# Editing an antibody against a ParB/Sulfiredoxin domain-containing protein

The target, a ParB/Sulfiredoxin domain-containing protein from Burkholderiales: MREERLDPLLVQLVAQGATLEESHRDGRRYTLIAGHQRLPISAVLGVKLEREGHIRPLCRLSSKTLWVASN

The starting antibody Fv, with heavy (HC) and light (LC) chains each numbered sequentially: VH: EVQLLESGGGLVQPGGSLRLSCAASGFTFGLYLMSWVRQAPGKGLEWVSTIESFNNKTYDAESVKGRFTISRDNSKNTLYLQMNSLRAEDTAVYYCAKIDVNFYDPDSESALRPWGQGTLVTVSS VL: QSALTQPRSVSGSPGQSVTISCTGTRSDIEDNDYISWYQQHPGKAPKVIIYDVSYRSSGVPDRFSGSKSGNTASLTISGLQAEDEADYYCSARVLTKFLFGGGTKVTVL

Predicted starting complex, target first:
């Protein structure tokens, strides 16, 4: 029942150069890619990162969008 | 069952070194940030060090910076704390703890959960 | 010296309520959602009982509640029971670092 808020830690990870992969196939699915690791991110947090201006699109493909830190 | 088990504590003289280990099981170790927290006898909890899951970036308390080094080996599900230049004030039970932050799992608690049972380090002449 | 200030001890009779305060800075408490409380019985590791200010950890009875107002977080134990006698620590997670209060001993009279 907790409202899902943007954890500043997630914002920091994105700012450190992690890439966010958005899959379009089965709804919005976001994956944070940092070094050799892949971490699934809730769709709510993925949308909030975009809405609050923390990520920008790097490229758009037919089945996915890659996002990087704004700035 | 998620479990953390510390080892490597003991008696050491001031100026000495010790390496602590924390064996992890029951979860995907490489996905979680990990911390060491210590507690001197009869005293409160003091955060010591944190290591990130992705890039092994580390963060140390000022009281241990330059003397202690947190590290991890994800292939062995093990967290380490290398303690050098030990002082009497480093005497404490050292706990390994998982930072229960998972940006996909709504059941994560964003706190230190679980904790190991601790390993005692005594720095005495 | 602890980054967060807690009373050293509080006491109550069985069935009563006790409240433990935890005071910090605006950035550590008022503007921070990641406030937790840990219970520690003698000789045992700490165990989280409250996270995100007011949410009970899995398996924690509903007589434990958390709140905050301004720079002060509070843990309230209602319906005090003998097994609640323990040390309690508040904590603030700031990114990857943890601040702790000095701890409060709860005594059940």
């Amino acid at each position: 029942m907790r409202e899902e808020r943007l954890d500043p830690l997630l914002v920091q990870l994105v700012a450190q150069g992690a890439t966010l992969e958005e899959s379009h196939r089965d709804g919005r699915r976001y994956t944070l890619i940092a070094g050799h690791q892949r971490l699934p991110i809730s769709a709510v947090l993925g949308v909030k990162l975009e809405r609050e201006g923390h990520i920008r699109p790097l490229c758009r493909l037919s089945s996915k969008t890659l996002w990087v830190a704004s700035n | 069952e998620v479990q953390l088990l510390e080892s490597g504590g003991g008696l050491v003289q001031p100026g000495g070194s010790l390496r602590l280990s924390c064996a992890a099981s029951g979860f995907t170790f490489g996905l979680y940030l990990m911390s060491w927290v210590r507690q001197a006898p009869g005293k409160g909890l003091e955060w010591v060090s944190t290591i990130e899951s992705f890039n092994n970036k580390t963060y140390d308390a000022e009281s241990v910076k330059g003397r202690f080094t947190i590290s991890r080996d994800n292939s062995k599900n093990t967290l380490y704390l290398q303690m050098n230049s030990l002082r009497a004030e480093d005497t404490a039970v050292y706990y390994c703890a998982k930072i229960d932050v998972n940006f996909y799992d709504p059941d994560s608690e964003s706190a230190l959960r679980p904790w190991g049972q601790g390993t005692l380090v005594t720095v005495s002449s | 010296q602890s980054a967060l200030t807690q009373p050293r001890s509080v006491s109550g009779s069985p069935g009563q309520s006790v409240t433990i305060s935890c005071t910090g800075t605006r950035s550590d408490i008022e503007d921070n959602d990641y406030i937790s409380w840990y219970q520690q019985h003698p000789g045992k590791a700490p165990k989280v009982i409250i996270y995100d200010v007011s949410y009970r950890s899995s398996g924690v009875p509903d007589r434990f509640s958390g709140s905050k107002s301004g720079n002060t977080a509070s843990l309230t134990i209602s319906g005090l029971q003998a097994e609640d006698e323990a040390d309690y620590y508040c904590s603030a997670r700031v990114l990857t670092k943890f601040l702790f209060g000095g701890g409060t001993k709860v005594t059940v009279l």

All structures and binding changes here are a computational model's predictions, not measurements.

1. What does HC L31S + LC R93Y do to the starting design? HC L31, in CDR-H1, grazes target R38 and L39, while LC R93, in CDR-L3, forms a salt bridge with target D7. Predicted affinity decreases sharply, and the starting design remains the parent. The variant has no reliable pose. Tyrosine cannot replace arginine's charge, so losing the salt bridge is a plausible cause, though the two edits cannot be separated.

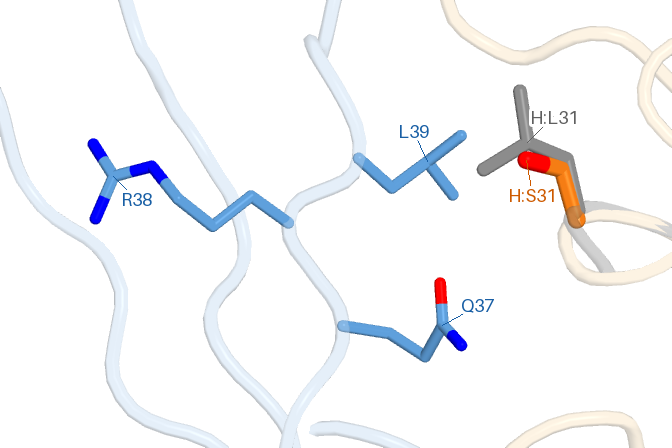
HC L31S overlaid on the parent's pose near target Q37, R38 and L39, with the old side chain gray, the new one orange and the target's residues blue. The close-ups each come from a single predicted structure, whose polar contacts are dashed; the description keeps to bonds found in a majority of the models.

2. How does HC F54Y fare? This CDR-H2 phenylalanine rests against target L13 on a helix and L32, A34, Q37 and L39 on the strands. Predicted affinity is essentially unchanged, so the edit is dropped. Tyrosine keeps those contacts except L32, and HC L33 now meets target L9. The shared aromatic ring probably does the work, with no net benefit from the hydroxyl.

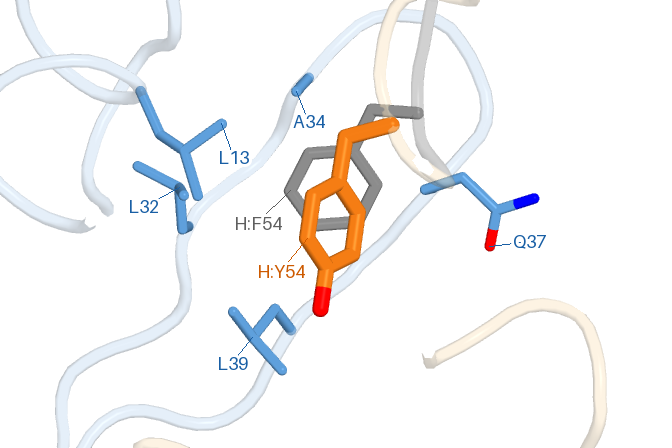
HC F54Y with target L13, L32, A34, Q37 and L39.

3. What happens with HC L33Y + HC S53L? The CDR-H1 leucine only brushes target L9, and the CDR-H2 serine only brushes target Q37. Predicted affinity increases, and this variant becomes the parent. HC Y33 lies against target L9 and L13, while HC L53 lightly touches Q37 and L39. HC V101, LC R93 and LC L95 also close in on L9, although HC N55 loses its hydrogen bond to target Q16. Better burial of the helix's leucines likely outweighs that loss.

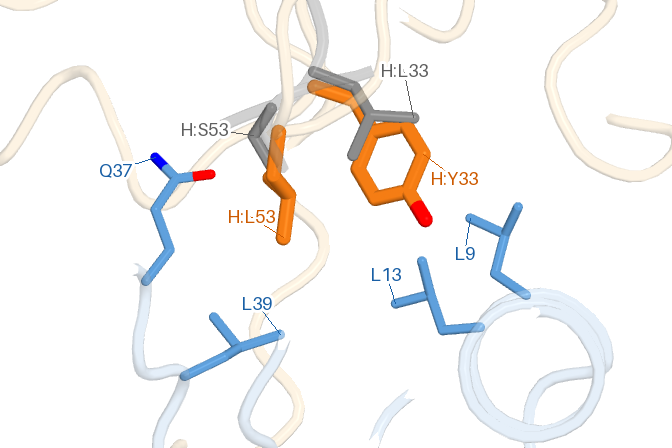
HC L33Y + HC S53L with target L9, L13, Q37 and L39.

4. What about HC F54N + LC Y51N? In the new parent, HC F54 contacts target A34 and Q37, and the framework residue LC Y51 skims target R2. There is a large decrease in predicted affinity, and neither edit is kept. The model cannot place this variant with confidence. A small, polar asparagine seems a poor substitute for the ring against the target's strands, but the LC edit may also contribute.

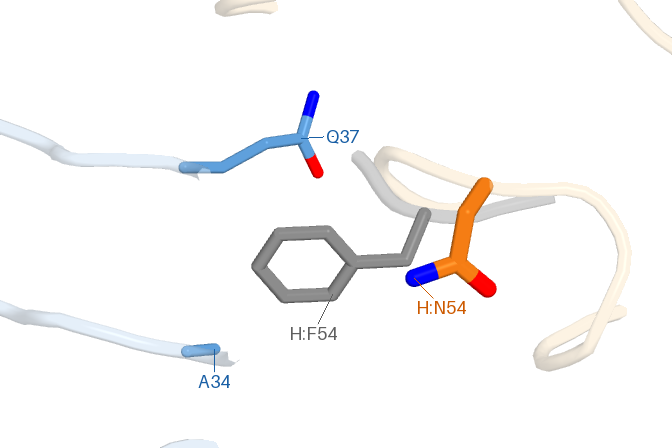
HC F54N overlaid on the parent's pose beside target A34 and Q37.

5. How does the interface respond to HC L31D? The leucine now sits against target L39. Predicted affinity increases, making this variant the parent. Aspartate touches the same residue, so the contacts do not explain the gain. Its negative charge may suit nearby target R38, although no salt bridge appears in the model.

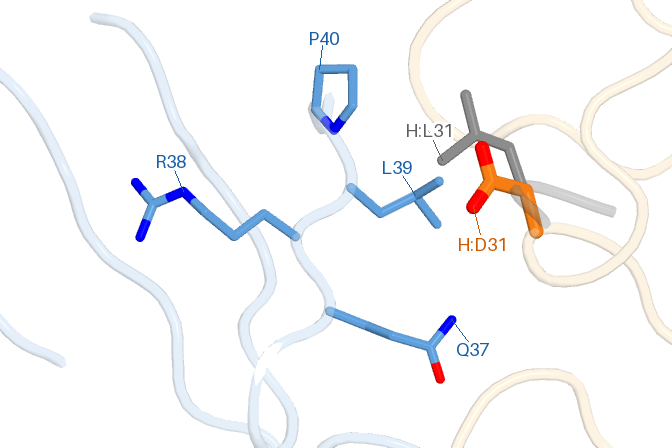
HC L31D with target Q37, R38, L39 and P40.

6. What comes of HC Y104A + LC D33W? The CDR-H3 tyrosine covers target P40 and I41, and the CDR-L1 aspartate lies against target R5 and forms a salt bridge with it. Predicted affinity holds about level, and the parent stays. Alanine retains P40, while tryptophan contacts R5 without the salt bridge. A broad ring against the arginine may make up for the missing charge pair.

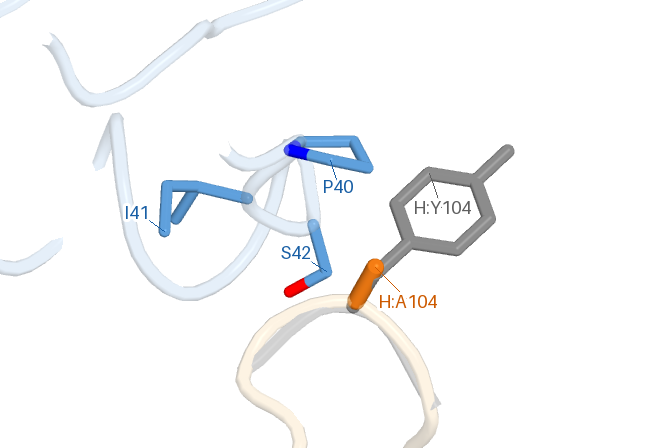
HC Y104A with target P40, I41 and S42.

7. Does HC G30P change anything? This CDR-H1 glycine hydrogen-bonds to target Q37 through its backbone. There is no real change in predicted affinity, and the edit is set aside. Proline keeps the bond, although HC P106 loses touch with target E4. The loop apparently accepts a stiffer residue here without profiting from it.

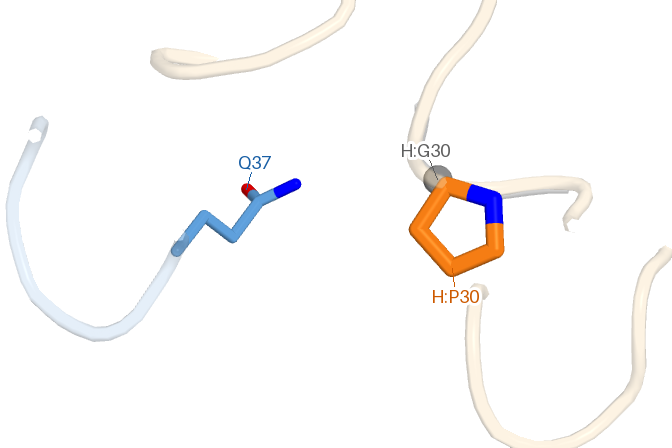
HC G30P with target Q37.

8. What is the effect of HC D107N? This CDR-H3 aspartate has no lasting contact with the target. Predicted affinity stays about the same, so the parent is retained. Asparagine reaches target M1, and the backbone of HC L53 gains a hydrogen bond to target Q37. Chain ends are often mobile, which may be why touching M1 adds little.

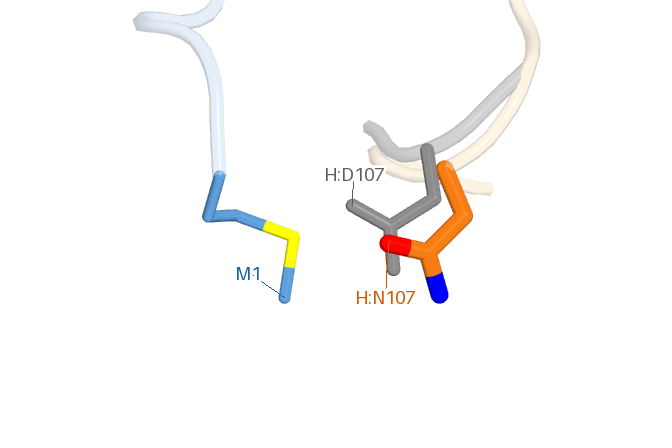
HC D107N with target M1.

9. What does HC Y104A do on its own? The parent's tyrosine still lies over target P40 and I41. Predicted affinity is again about unchanged, and the edit is not adopted. Alanine touches both residues, and HC Y59 gains a hydrogen bond to target Q12. The large ring appears dispensable, which also suggests that LC D33W was roughly neutral in variant 6.

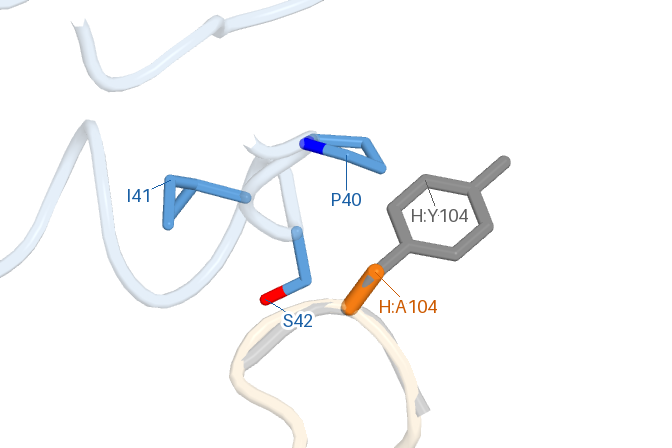
HC Y104A with target P40, I41 and S42.

10. Where does HC I99L lead? This CDR-H3 isoleucine makes no consistent contact with the target. The result is an increase in predicted affinity, and the variant takes over as parent. Leucine just reaches target L9, too faint a contact to explain much. Moving the side chain's branch point away from the backbone may help the loop settle beside the target's helix.

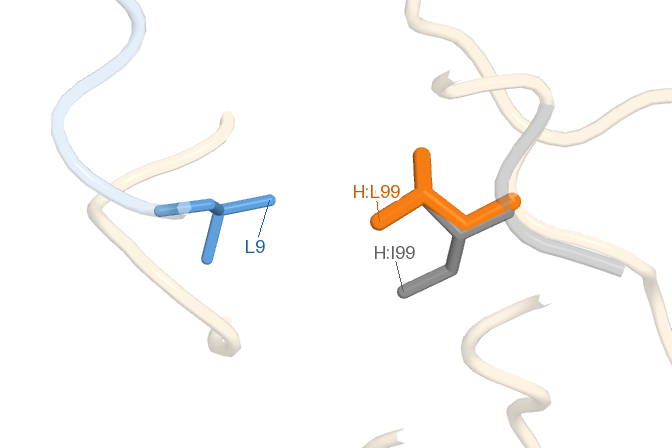
HC I99L with target L9.

11. How does LC Y51F compare with the parent? The framework tyrosine now leans on target R2. Predicted affinity barely moves, and tyrosine stays. Phenylalanine makes the same contact, suggesting that the hydroxyl contributes little to this meeting of ring and arginine.

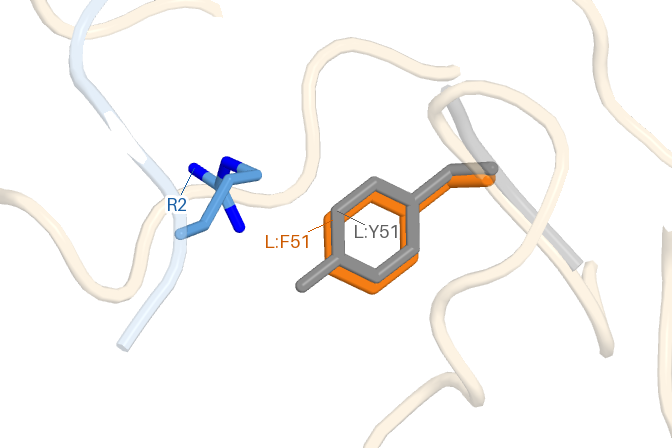
LC Y51F with target R2.

12. What follows from HC Y33L, a return to the starting residue? The tyrosine spans target L9 and L13. Predicted affinity decreases steeply, so the parent keeps Y33. Leucine reaches only L9. HC V101 and LC R93 lose L9, and HC L53 loses target L39. New hydrogen bonds from HC E52 and HC Y59 to target Q12 do not compensate. This single edit isolates the tyrosine's value: its larger ring probably covers the helix and supports the packing around it.

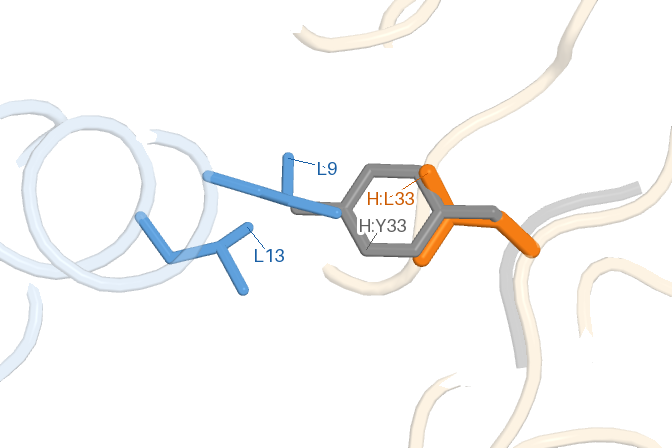
HC Y33L with target L9 and L13.

13. What does the pair HC Y59N + LC Y55T bring? HC Y59, in CDR-H2, hydrogen-bonds to target Q16, and LC Y55, in CDR-L2, lies against target R2. Predicted affinity decreases, and both edits are discarded. Neither new residue holds a contact. LC L95 picks up target Q12, but HC Y33 loses L13 and HC L53 loses L39. The shorter side chains probably cannot reach their partners, though the cost of each is unknown.

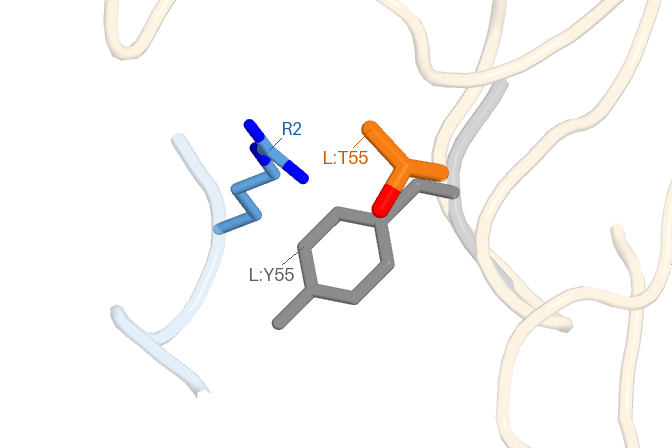
LC Y55T with target R2.

14. What happens under HC L99F? The parent's leucine makes only glancing contact with target L9. A decrease in predicted affinity leaves the parent in place. Phenylalanine packs more fully against L9, so more contact is not automatically better. Since leucine outperforms both isoleucine and phenylalanine, shape seems to matter here, and the rigid ring may crowd its neighbors.

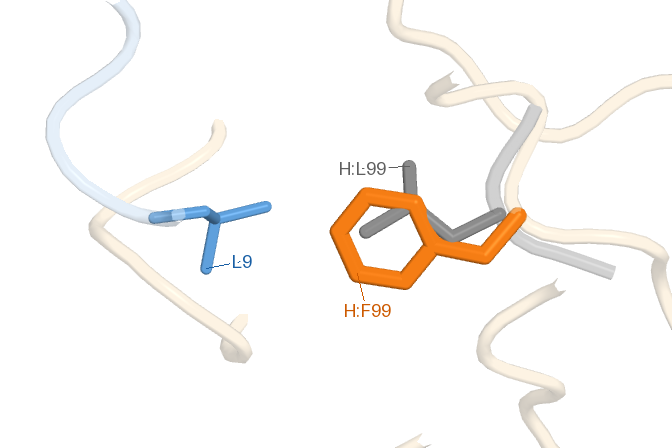
HC L99F with target L9.

15. How does HC D31V + HC F103I turn out? HC D31 touches target L39. HC F103, in CDR-H3, nestles among target D7, L9, L10, L13, I41 and L45, and makes a backbone-to-backbone hydrogen bond with S42. Predicted affinity decreases by a wide margin, and the variant is rejected. Valine keeps L39, but isoleucine holds only I41 and loses the S42 bond. HC Y104 gains L39, while HC G30, Y33 and L53 lose their links to target Q37, L13 and L39, respectively. An underfilled hydrophobic pocket is the likely cause, though losing aspartate may add to it.

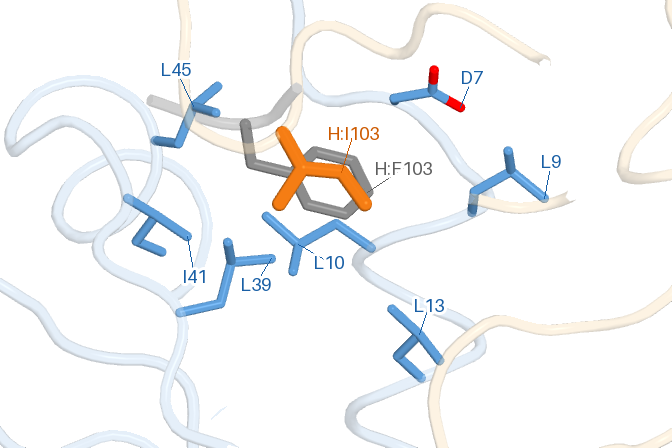
HC F103I with target D7, L9, L10, L13, L39, I41 and L45.

16. And HC F103T + HC S108Y? HC F103 occupies that pocket, while HC S108, also in CDR-H3, hydrogen-bonds through its backbone to target R2. Predicted affinity decreases, and the parent stands. Threonine keeps the S42 bond but trades the pocket contacts for target L39. Tyrosine keeps the backbone bond to R2 and adds packing and a further hydrogen bond there. HC G30 loses its bond to target Q37. The gains at R2 and smaller ones elsewhere may soften the cost of vacating the pocket, but neither edit is tested alone.

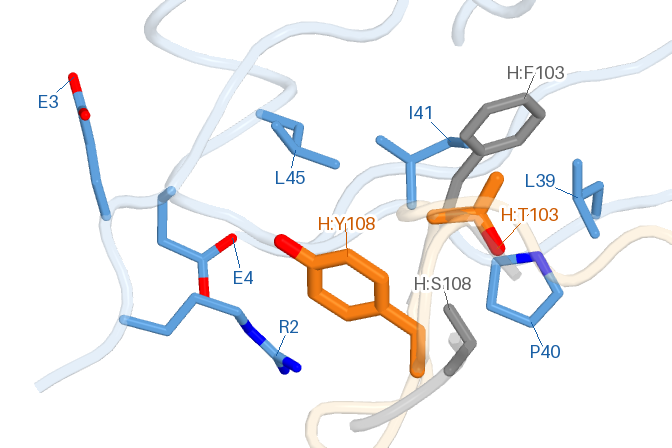
HC F103T + HC S108Y with target R2, E3, E4, L39, P40, I41 and L45.

17. What results from HC F103R + HC P106W? HC F103 sits among the target's leucines and I41, and HC P106, further along CDR-H3, touches target E4. Predicted affinity decreases greatly, so neither edit is carried forward. No dependable pose emerges. Burying a charge in a hydrophobic pocket would be costly, and replacing proline with bulky tryptophan could also reshape the loop.

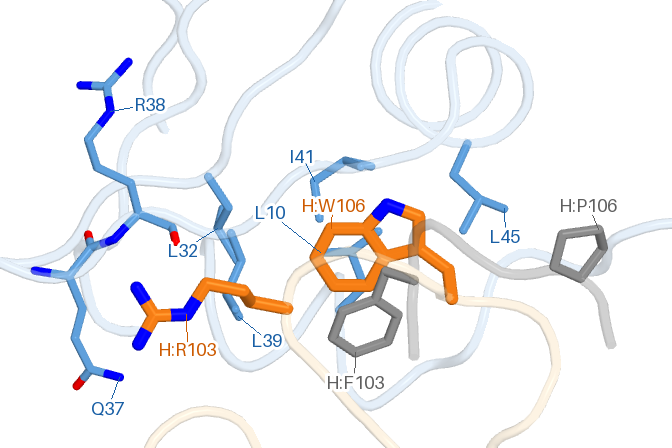
HC F103R + HC P106W overlaid on the parent's pose, with target L10, L32, Q37, R38, L39, I41 and L45.

The best design overall is variant 10, which carries HC L31D + HC L33Y + HC S53L + HC I99L. Its predicted affinity is far higher than the starting design's, and its interface is modelled with confidence.

Its sequence: VH: EVQLLESGGGLVQPGGSLRLSCAASGFTFGDYYMSWVRQAPGKGLEWVSTIELFNNKTYDAESVKGRFTISRDNSKNTLYLQMNSLRAEDTAVYYCAKLDVNFYDPDSESALRPWGQGTLVTVSS VL: QSALTQPRSVSGSPGQSVTISCTGTRSDIEDNDYISWYQQHPGKAPKVIIYDVSYRSSGVPDRFSGSKSGNTASLTISGLQAEDEADYYCSARVLTKFLFGGGTKVTVL

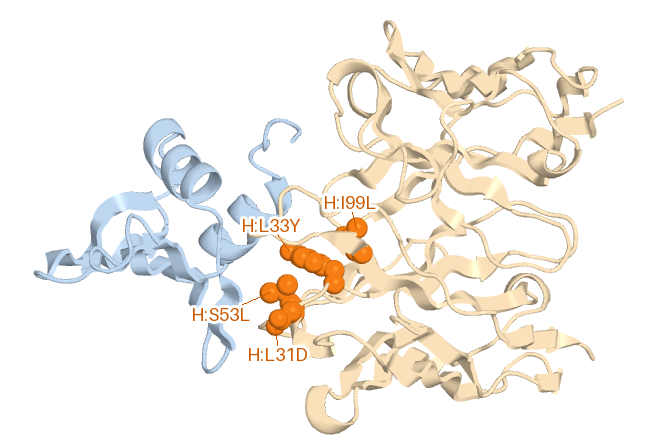
The whole final complex, with the target pale blue, the binder pale orange and the side chains that differ from the start as orange spheres.

So what does this target want from a binder? Above all, the predictions favor aromatic cover for its hydrophobic helix and neighboring strands. Tyrosine at HC 33, across target L9 and L13, has the clearest support. Phenylalanine at HC 103 fills the pocket lined by target L9, L10, L13, I41 and L45, and every variant replacing it fares worse, although each carries a second edit. HC 54 accepts phenylalanine or tyrosine against the strands. Around this core, the model prefers leucine at HC 99 and aspartate over leucine at HC 31, while leucine at HC 53 is supported only alongside Y33.

On the target's charged N-terminal loop, the favored design pairs LC R93 with D7, LC D33 with R5, and LC D52 with R2 and R5, and sets LC Y51 and Y55 against R2. HC Y59 reaches target Q16 on the helix. HC 30, 104 and 107 and LC 33 and 51 tolerate at least one substitution without predicted gain. The predictions argue against shrinking or charging the core aromatics and against putting a bulky ring at HC 99. Less firmly, they discourage removing LC R93 or shortening HC Y59 and LC Y55 together.